Student: A valine on a strand of the target sits at the centre of this site, its backbone paired with a nanobody loop. The target is a glycosyltransferase family A protein from Campylobacter.

Target sequence: MNNFKIGIIVAVYNSYPYIKKCVESLINQTYQNIEICLVNDGSTDKDTLDFLNNVINIDDRIIVINKPNGGAGSARNVGIDYFNNIKANIIGGGVRLCNVCR

Starting nanobody: QVQLVESGGGLVQTGDSLRLSCAASGRTSRVLRMGWFRQAPGKERELVAAISLIDGSTYYADFAKGRFTISRDNAKNMLYLRMSSLKPEDTAVYYCAASRMDSIGRTAEDYKYWGQGTQVTVSS

Computed backbone of the complex, before any changes:
Amino acid sequence: MNNFKIGIIVAVYNSYPYIKKCVESLINQTYQNIEICLVNDGSTDKDTLDFLNNVINIDDRIIVINKPNGGAGSARNVGIDYFNNIKANIIGGGVRLCNVCR
Amino acid sequence: QVQLVESGGGLVQTGDSLRLSCAASGRTSRVLRMGWFRQAPGKERELVAAISLIDGSTYYADFAKGRFTISRDNAKNMLYLRMSSLKPEDTAVYYCAASRMDSIGRTAEDYKYWGQGTQVTVSS
Repeated sequence: MNNFKIGIIVAVYNSYPYIKKCVESLINQTYQNIEICLVNDGSTDKDTLDFLNNVINIDDRIIVINKPNGGAGSARNVGIDYFNNIKANIIGGGVRLCNVCR
Repeated sequence: QVQLVESGGGLVQTGDSLRLSCAASGRTSRVLRMGWFRQAPGKERELVAAISLIDGSTYYADFAKGRFTISRDNAKNMLYLRMSSLKPEDTAVYYCAASRMDSIGRTAEDYKYWGQGTQVTVSS
């Protein structure tokens, strides 16, 4: 699979600065064919919200979905639904889901 | 990577209705919010209406409420703005815009992808 795309879901809840380090590690991986879905699980702290409002400017592979707080599992399900909805539009491969939240 | 092309503008009279269309192509899976902006000569670009492609929620500027309707045809990757009860002050270039973030974007800086614009002119 020379065009296999990896979908990465990151649940985010009041996790600055750790979310910044997480995103930096993802975009700096050697495998470049990735899509990064950050799911904001209703964060309330300013630093996390400010980071999320600007993060799409860091890398074109990043998208952000906002939802009311419901816990990491509900946030992960939002990301899974997103990637399931876009699978039919990907030429040359599937999307693999990796849950990365540190 | 996302291309947006507006159409449907033109010259109309006060009180008329008009529907603007925006065709999206390219990596549209990354688009989570779309909106319409307008810019009159010598003025700043201002939000008209926006729609989330995740939950369908909408936002309208005060001048648009009750007169304009934003909608989307997901199957055709089309965004629409139906404008009714048009007034001369609605005269502007109307732009389609898109973002990779689904939250409400009220300023031009919140949108990454832009069309070239379509002129709407409302005569008295």

How do they meet?

Tutor: All structures and binding outcomes here are computed rather than measured. Numbering is sequential along each chain, with no antibody scheme. In the binder's CDR3, Arg100 and Asp102 form backbone hydrogen bonds with that valine, Val64. CDR1 and CDR2 cover the target's neighbouring Ile63 and Ile65. Each step changes the parent sequence, meaning the best binder so far.

Student: Where does Ser29 to Leu, Arg30 to Asn and Met101 to Val land relative to the parent sequence?

Tutor: Far below it, by prediction. In the parent, Ser29 hydrogen-bonds to target Tyr82, Arg30 forms a salt bridge with target Glu35, and Met101 rests on target Val64. The variant has no reliable placement, so its contacts are unknown.

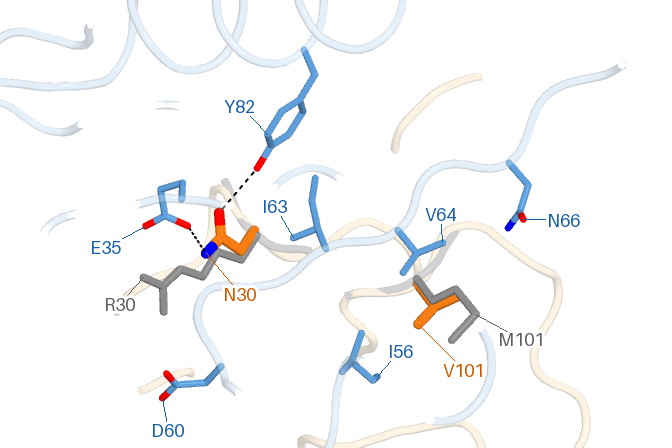
Arg30 to Asn and Met101 to Val, with old side chains gray, new ones orange, and target residues including Glu35, Ile63 and Val64 blue. These views use one predicted model apiece and draw its polar contacts as dashes; a bond that most other predictions lack is treated as absent in the text.

Student: Gain, loss or no change from Arg30 to Tyr, Arg100 to Met and Met101 to Trp?

Tutor: A large predicted loss, with no trustworthy pose. Arg100 donates hydrogen bonds to the backbone of target Ile56, Asp59 and Ile62. A methionine side chain cannot, which may contribute.

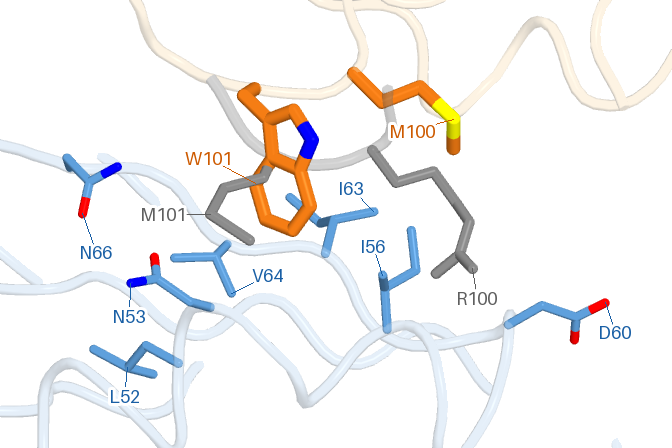
Arg100 to Met and Met101 to Trp, beside target Ile56, Asp60 and Val64.

Student: In your view, is Ser29 to Val, Leu32 to Phe and Asp102 to Ile a gain or a loss?

Tutor: Seemingly a large loss, as modelled. The parent's Leu32 fits against target Ile63 and Tyr82, and its Asp102 hydrogen-bonds to target Asn66. Crowding or lost polarity could matter, but the variant's position is uncertain.

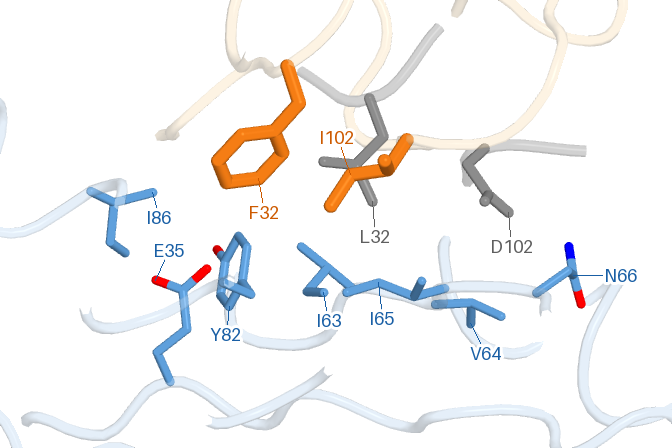
Asp102 to Ile and Leu32 to Phe, with target Ile63, Asn66 and Tyr82.

Student: Do Arg30 to Ile, Arg33 to Ala and Ser103 to Thr make the binder stick better?

Tutor: Yes, predicted binding improves greatly, and this becomes the parent sequence. Ile30 keeps the packing on target Ile63. It gives up arginine's bonds to target Glu35 and Asp60, but also removes a positive charge near target Lys5. Thr103 packs against target Asn66, which serine only grazed, while binder position 33 has no steady contact either way. Elsewhere, some packing and Arg100's salt bridge to target Asp60 disappear. Less repulsion and a closer fit may outweigh those losses, though no change is isolated.

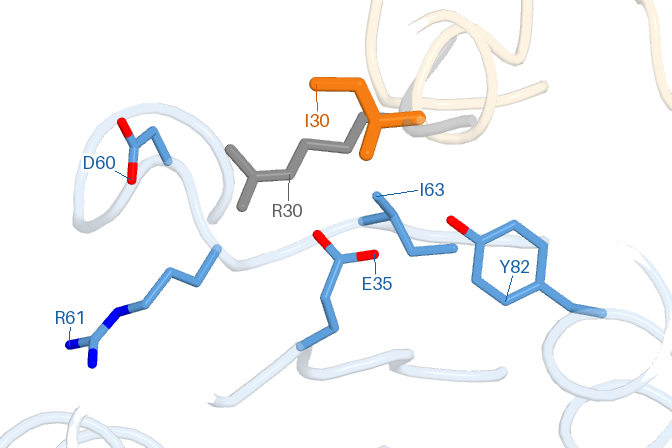
Arg30 to Ile, with target Glu35, Asp60 and Ile63.

Student: Say we engineer in Arg27 to Leu, Asp102 to Ser and Thr103 to Leu. Gain, loss or no real change?

Tutor: A large computed loss, without a dependable pose. Arg27 only brushes the target, whereas Asp102 and Thr103 both engage target Asn66, so disturbing that pair is a plausible cause.

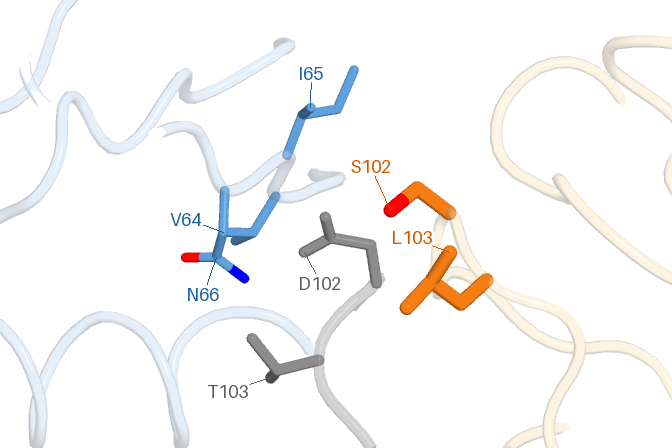
Asp102 to Ser and Thr103 to Leu, with target Val64, Ile65 and Asn66.

Student: Where does Ser29 to Lys, Met101 to Asp and Asp102 to Asn land?

Tutor: Far below the parent sequence in predicted binding. Lys29 trades the hydrogen bond with target Tyr82 for one to the backbone of target Asn85. Asp101 gains a bond to target Asn66, and Asn102 keeps aspartate's contacts. These contacts do not readily explain the drop.

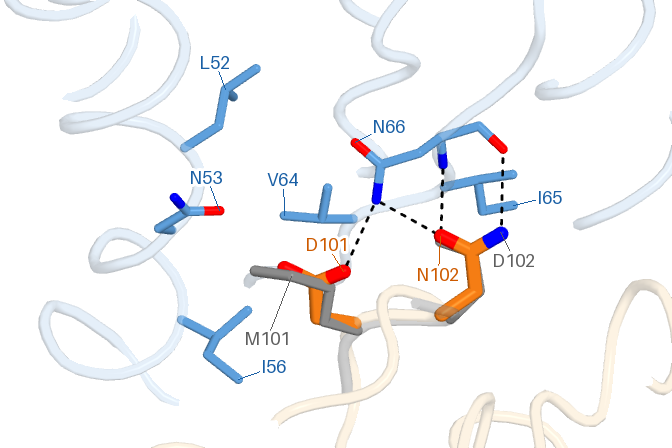
Asp102 to Asn and Met101 to Asp, near target Ile56, Val64 and Asn66.

Student: Gain, loss or no change from Arg100 to Ile and Lys112 to Phe?

Tutor: A large predicted loss, and no convincing complex. Neither new side chain can hydrogen-bond, so the variant presumably forfeits Arg100's hold on the backbone around target Asp59 and Lys112's bond to target Asn57.

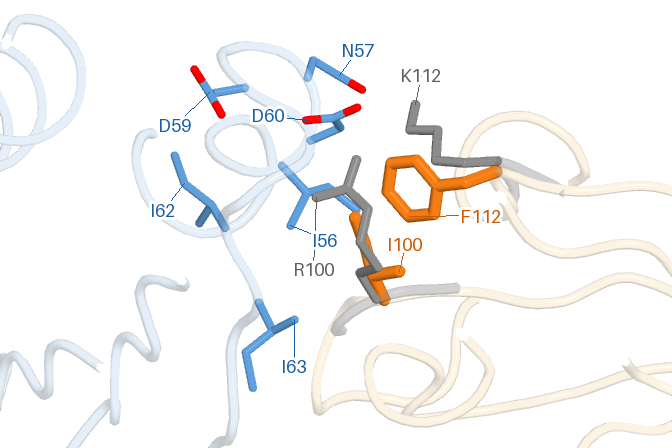
Arg100 to Ile and Lys112 to Phe, overlaid on the parent's pose, with target Ile56, Asn57 and Asp60.

Student: Would you call Arg27 to Gln, Leu32 to Ile and Ile54 to Gln a gain or a loss?

Tutor: Seemingly a large loss, by prediction. Gln27 stays peripheral, Ile32 keeps target Ile63 but swaps target Ile65 for Tyr82, and Gln54 still meets target Ile65. The unchanged Asp102 loses its contacts with target Asn66, suggesting that the effects spread to CDR3.

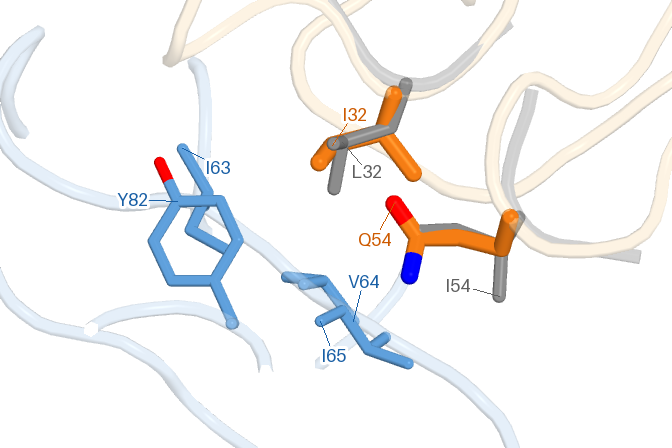
Leu32 to Ile and Ile54 to Gln, with target Ile63, Ile65 and Tyr82.

Student: Do Met101 to Ile and Asp102 to Leu improve binding?

Tutor: No, predicted binding is much worse, and the pose is unresolved. Met101 lies against target Asn53 and Val64, where a branched residue may fit poorly, and leucine cannot reproduce Asp102's side-chain bonds to target Asn66.

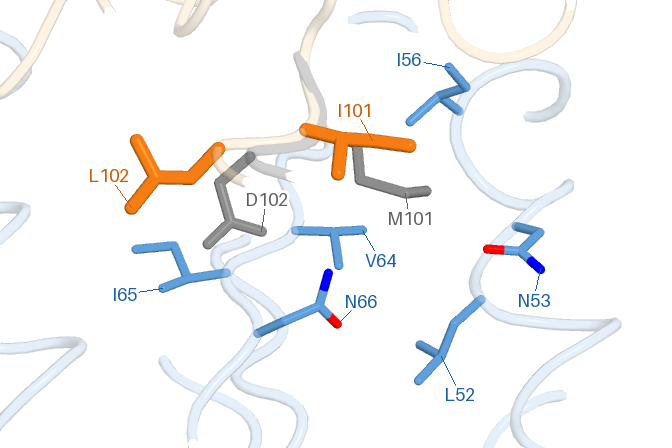
Asp102 to Leu and Met101 to Ile, beside target Asn53, Val64 and Asn66.

Student: Say we introduce Ser29 to Thr, Arg100 to Ser and Lys112 to Tyr. Gain, loss or no real change?

Tutor: A large modelled loss. No clear pose emerges, but serine is probably too short to reach the target backbone groups that Arg100's side chain holds. The other changes may also cost something.

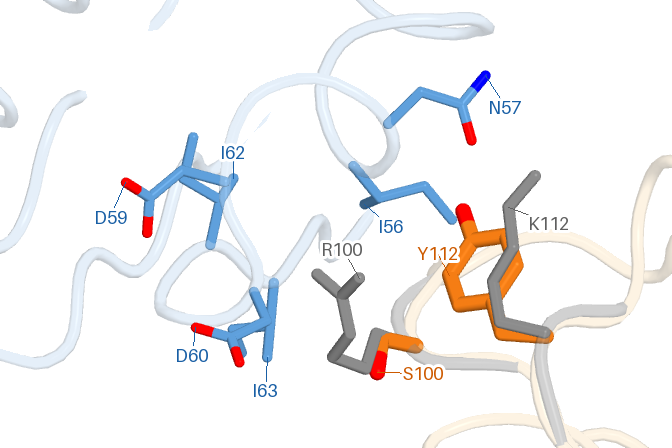
Arg100 to Ser and Lys112 to Tyr, overlaid on the parent's pose, with target Ile56, Asn57 and Asp59.

Student: Where does Ser52 to Asn with Met101 to Asn land?

Tutor: Above the parent sequence, by prediction, so both changes carry forward. Asn101 keeps the packing on target Val64, leaves target Asn53 and hydrogen-bonds to target Asn66. Thr103 switches from packing against that same asparagine to bonding with it. Binder position 52 has no steady contact before or after. The polar network may help, but Asp101 makes a similar one in a losing variant, so it is no guarantee.

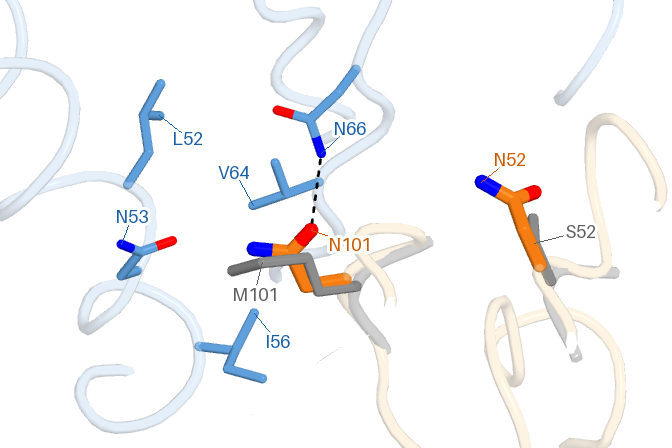
Met101 to Asn and Ser52 to Asn, with target Asn53, Val64 and Asn66.

Student: Gain, loss or no change from Arg100 to Phe and Asn101 to Ser?

Tutor: A large predicted loss, with no reliable placement. Phenylalanine offers bulk without arginine's hydrogen-bond donors, and Ser101 may fall short of target Asn66.

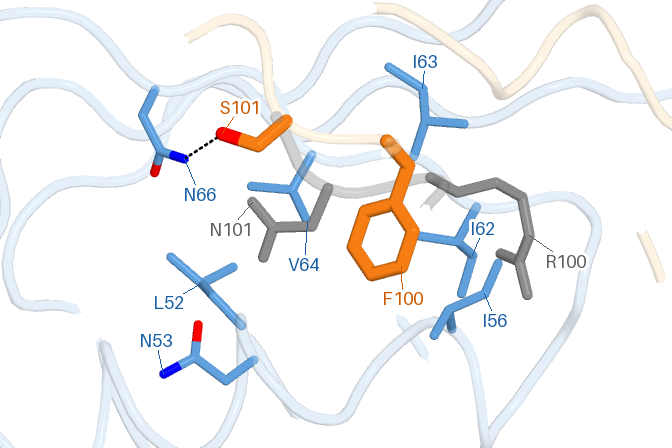
Arg100 to Phe and Asn101 to Ser, near target Ile56, Ile62 and Asn66.

Student: In your view, is Leu53 to Thr, Ile54 to Leu and Thr107 to Arg a gain or a loss?

Tutor: Seemingly neither; the prediction is a wash, and the parent sequence stays. Leu54 rests on target Ile65 as isoleucine does, while binder positions 53 and 107 make no lasting contact in either form.

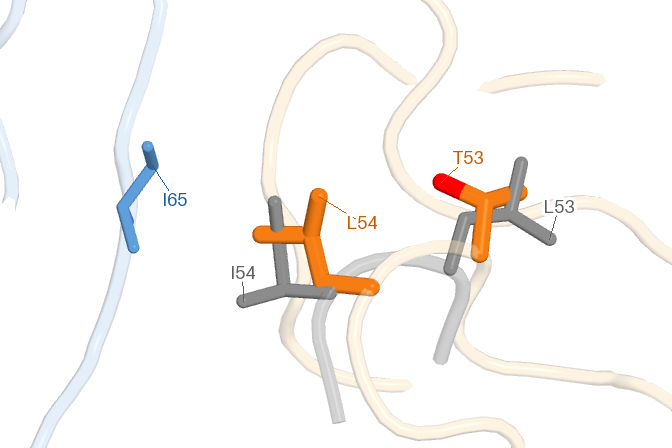
Ile54 to Leu and Leu53 to Thr, with target Ile65.

Student: Do Val31 to Leu and Thr107 to Arg make the binder stick better?

Tutor: No, predicted binding stays roughly where it is. Neither position steadily engages the target. Ile54 loses its packing on target Ile65, apparently at little cost.

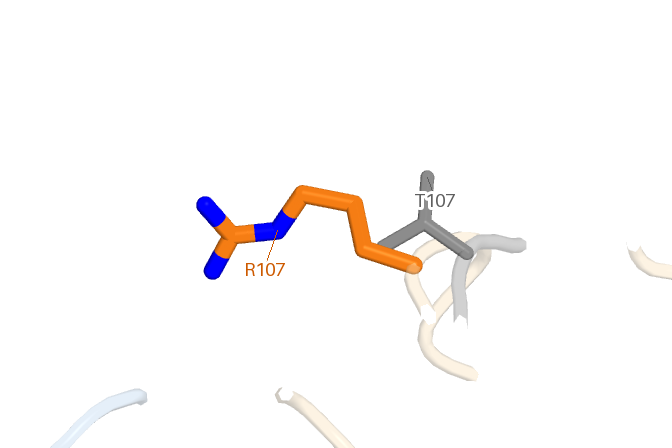
Thr107 to Arg, with no target residue close enough to draw.

Student: Say we combine Val31 to Leu, Ile54 to Leu and Thr107 to Arg. Gain, loss or no real change?

Tutor: No real change is predicted. Of these, only Leu54 steadily meets the target, at Ile65, where similar hydrophobic side chains seem interchangeable.

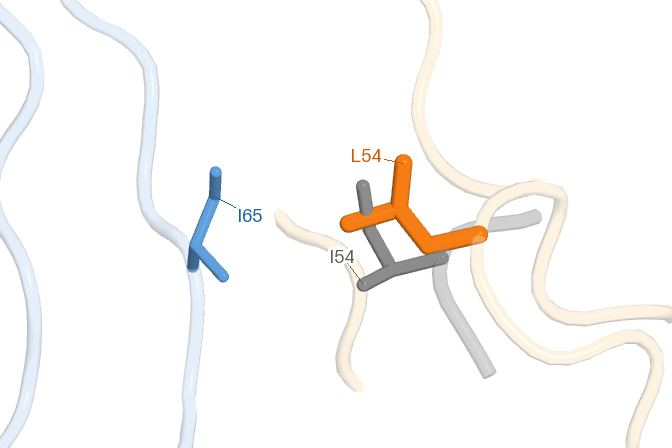
Ile54 to Leu, beside target Ile65.

Student: Where does Leu53 to Thr with just Thr107 to Arg land?

Tutor: On par with the parent sequence, as computed, so neither is kept. That fits positions with no stable target contact before or after.

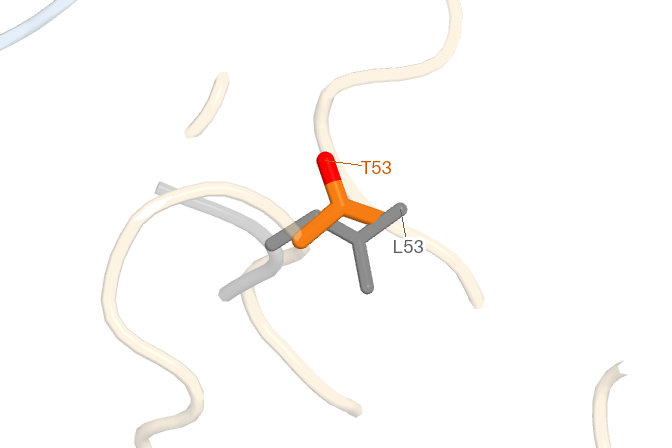
Leu53 to Thr, with no target residue near enough to show.

Student: Gain, loss or no change from Arg27 to Tyr, Ser29 to Ala and Asn101 to Ala?

Tutor: A large predicted loss, leaving the pose uncertain. Removing Arg27's charge near target Lys5 does not rescue the combination. Ala101 cannot make asparagine's bond to target Asn66, and Ala29 may sit differently against target Tyr82 and Ile86.

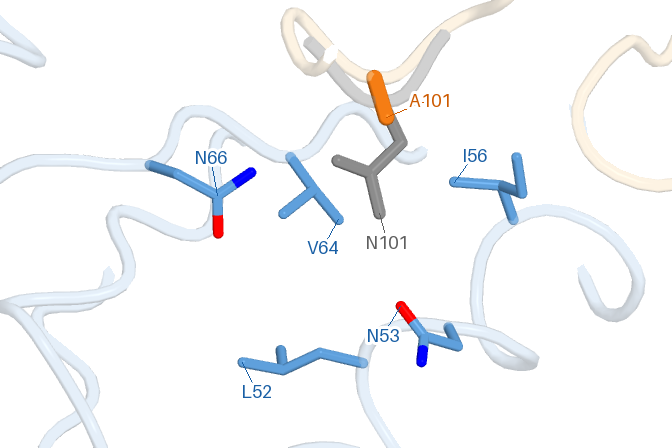
Asn101 to Ala, with target Ile56, Val64 and Asn66.

Student: Would you judge Asn101 to Gln with Lys112 to Tyr a gain or a loss?

Tutor: Seemingly a large loss, as modelled. Gln101 still touches target Val64 but lacks the bond to target Asn66, perhaps because it is longer. Tyr112 merely grazes target Asn57, losing lysine's hydrogen bond there and its packing on target Ile56. Either change could be responsible.

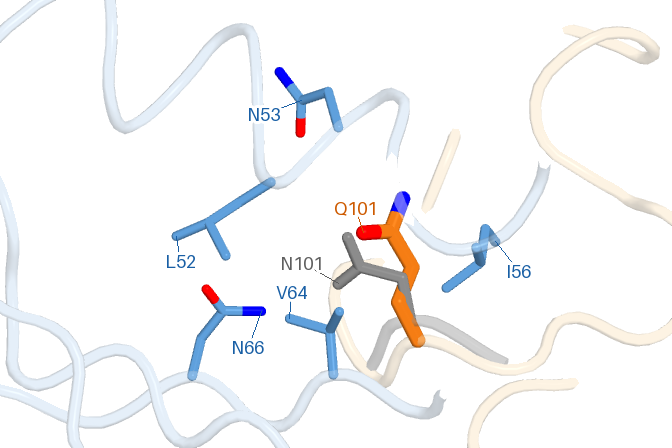
Asn101 to Gln, beside target Val64 and Asn66.

Student: Do Arg27 to Leu, Arg100 to Leu and Thr103 to Val improve binding?

Tutor: No, predicted binding is far worse, with no credible pose. Leu100 lacks arginine's polar tip, and Val103 lacks threonine's hydroxyl for bonding to target Asn66. Both could contribute.

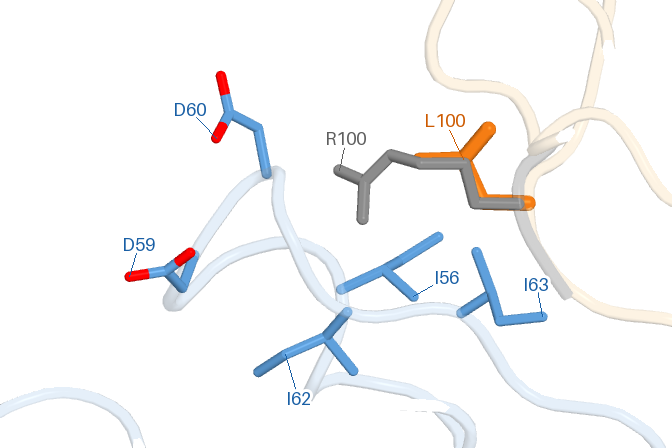
Arg100 to Leu, overlaid on the parent's pose, with target Ile56, Asp59 and Ile62.

Student: Which design is best overall?

Tutor: The one carrying Arg30 to Ile, Arg33 to Ala, Ser52 to Asn, Met101 to Asn and Ser103 to Thr. Its predicted binding is far better than the starting design's, and its interface is modelled with confidence.

Final sequence: QVQLVESGGGLVQTGDSLRLSCAASGRTSIVLAMGWFRQAPGKERELVAAINLIDGSTYYADFAKGRFTISRDNAKNMLYLRMSSLKPEDTAVYYCAASRNDTIGRTAEDYKYWGQGTQVTVSS

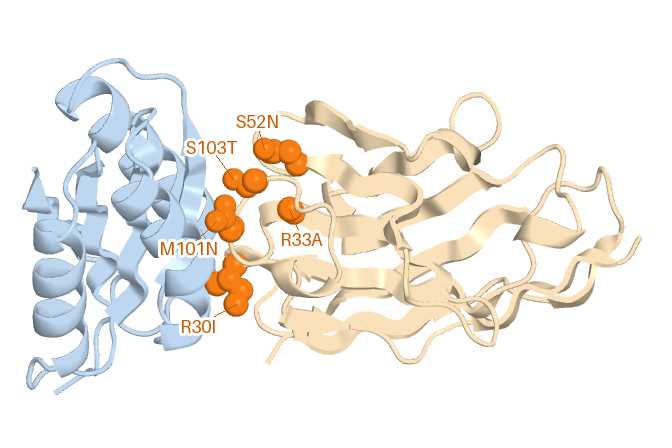
The whole final complex, with the target pale blue, the binder pale orange and side chains that differ from the start as orange spheres.

Student: What does this target want from a binder?

Tutor: The predictions favor a CDR3 that pairs with the backbone of target Val64 and adds polar contacts on either side. Arg100 reaches the backbone of target Ile56, Asp59 and Ile62, while compact Asn101, Asp102 and Thr103 hydrogen-bond to target Asn66. Lys112 bonds to target Asn57. They also favor aliphatic side chains at binder positions 30, 32 and 54, over target Ile63 and Ile65, and Ser29 beside target Tyr82.

Binder positions 31, 53 and 107 tolerate the changes tried, without predicted benefit. The predictions argue against trading the CDR3 hydrogen bonds for hydrophobic bulk. Every variant replacing the binder's Ser29, Arg100, Asp102 or Lys112 fares far worse, as does every one replacing its Arg27 or Leu32. Those changes always come with others, so their separate costs are unknown, but the predictions favor leaving these residues in place.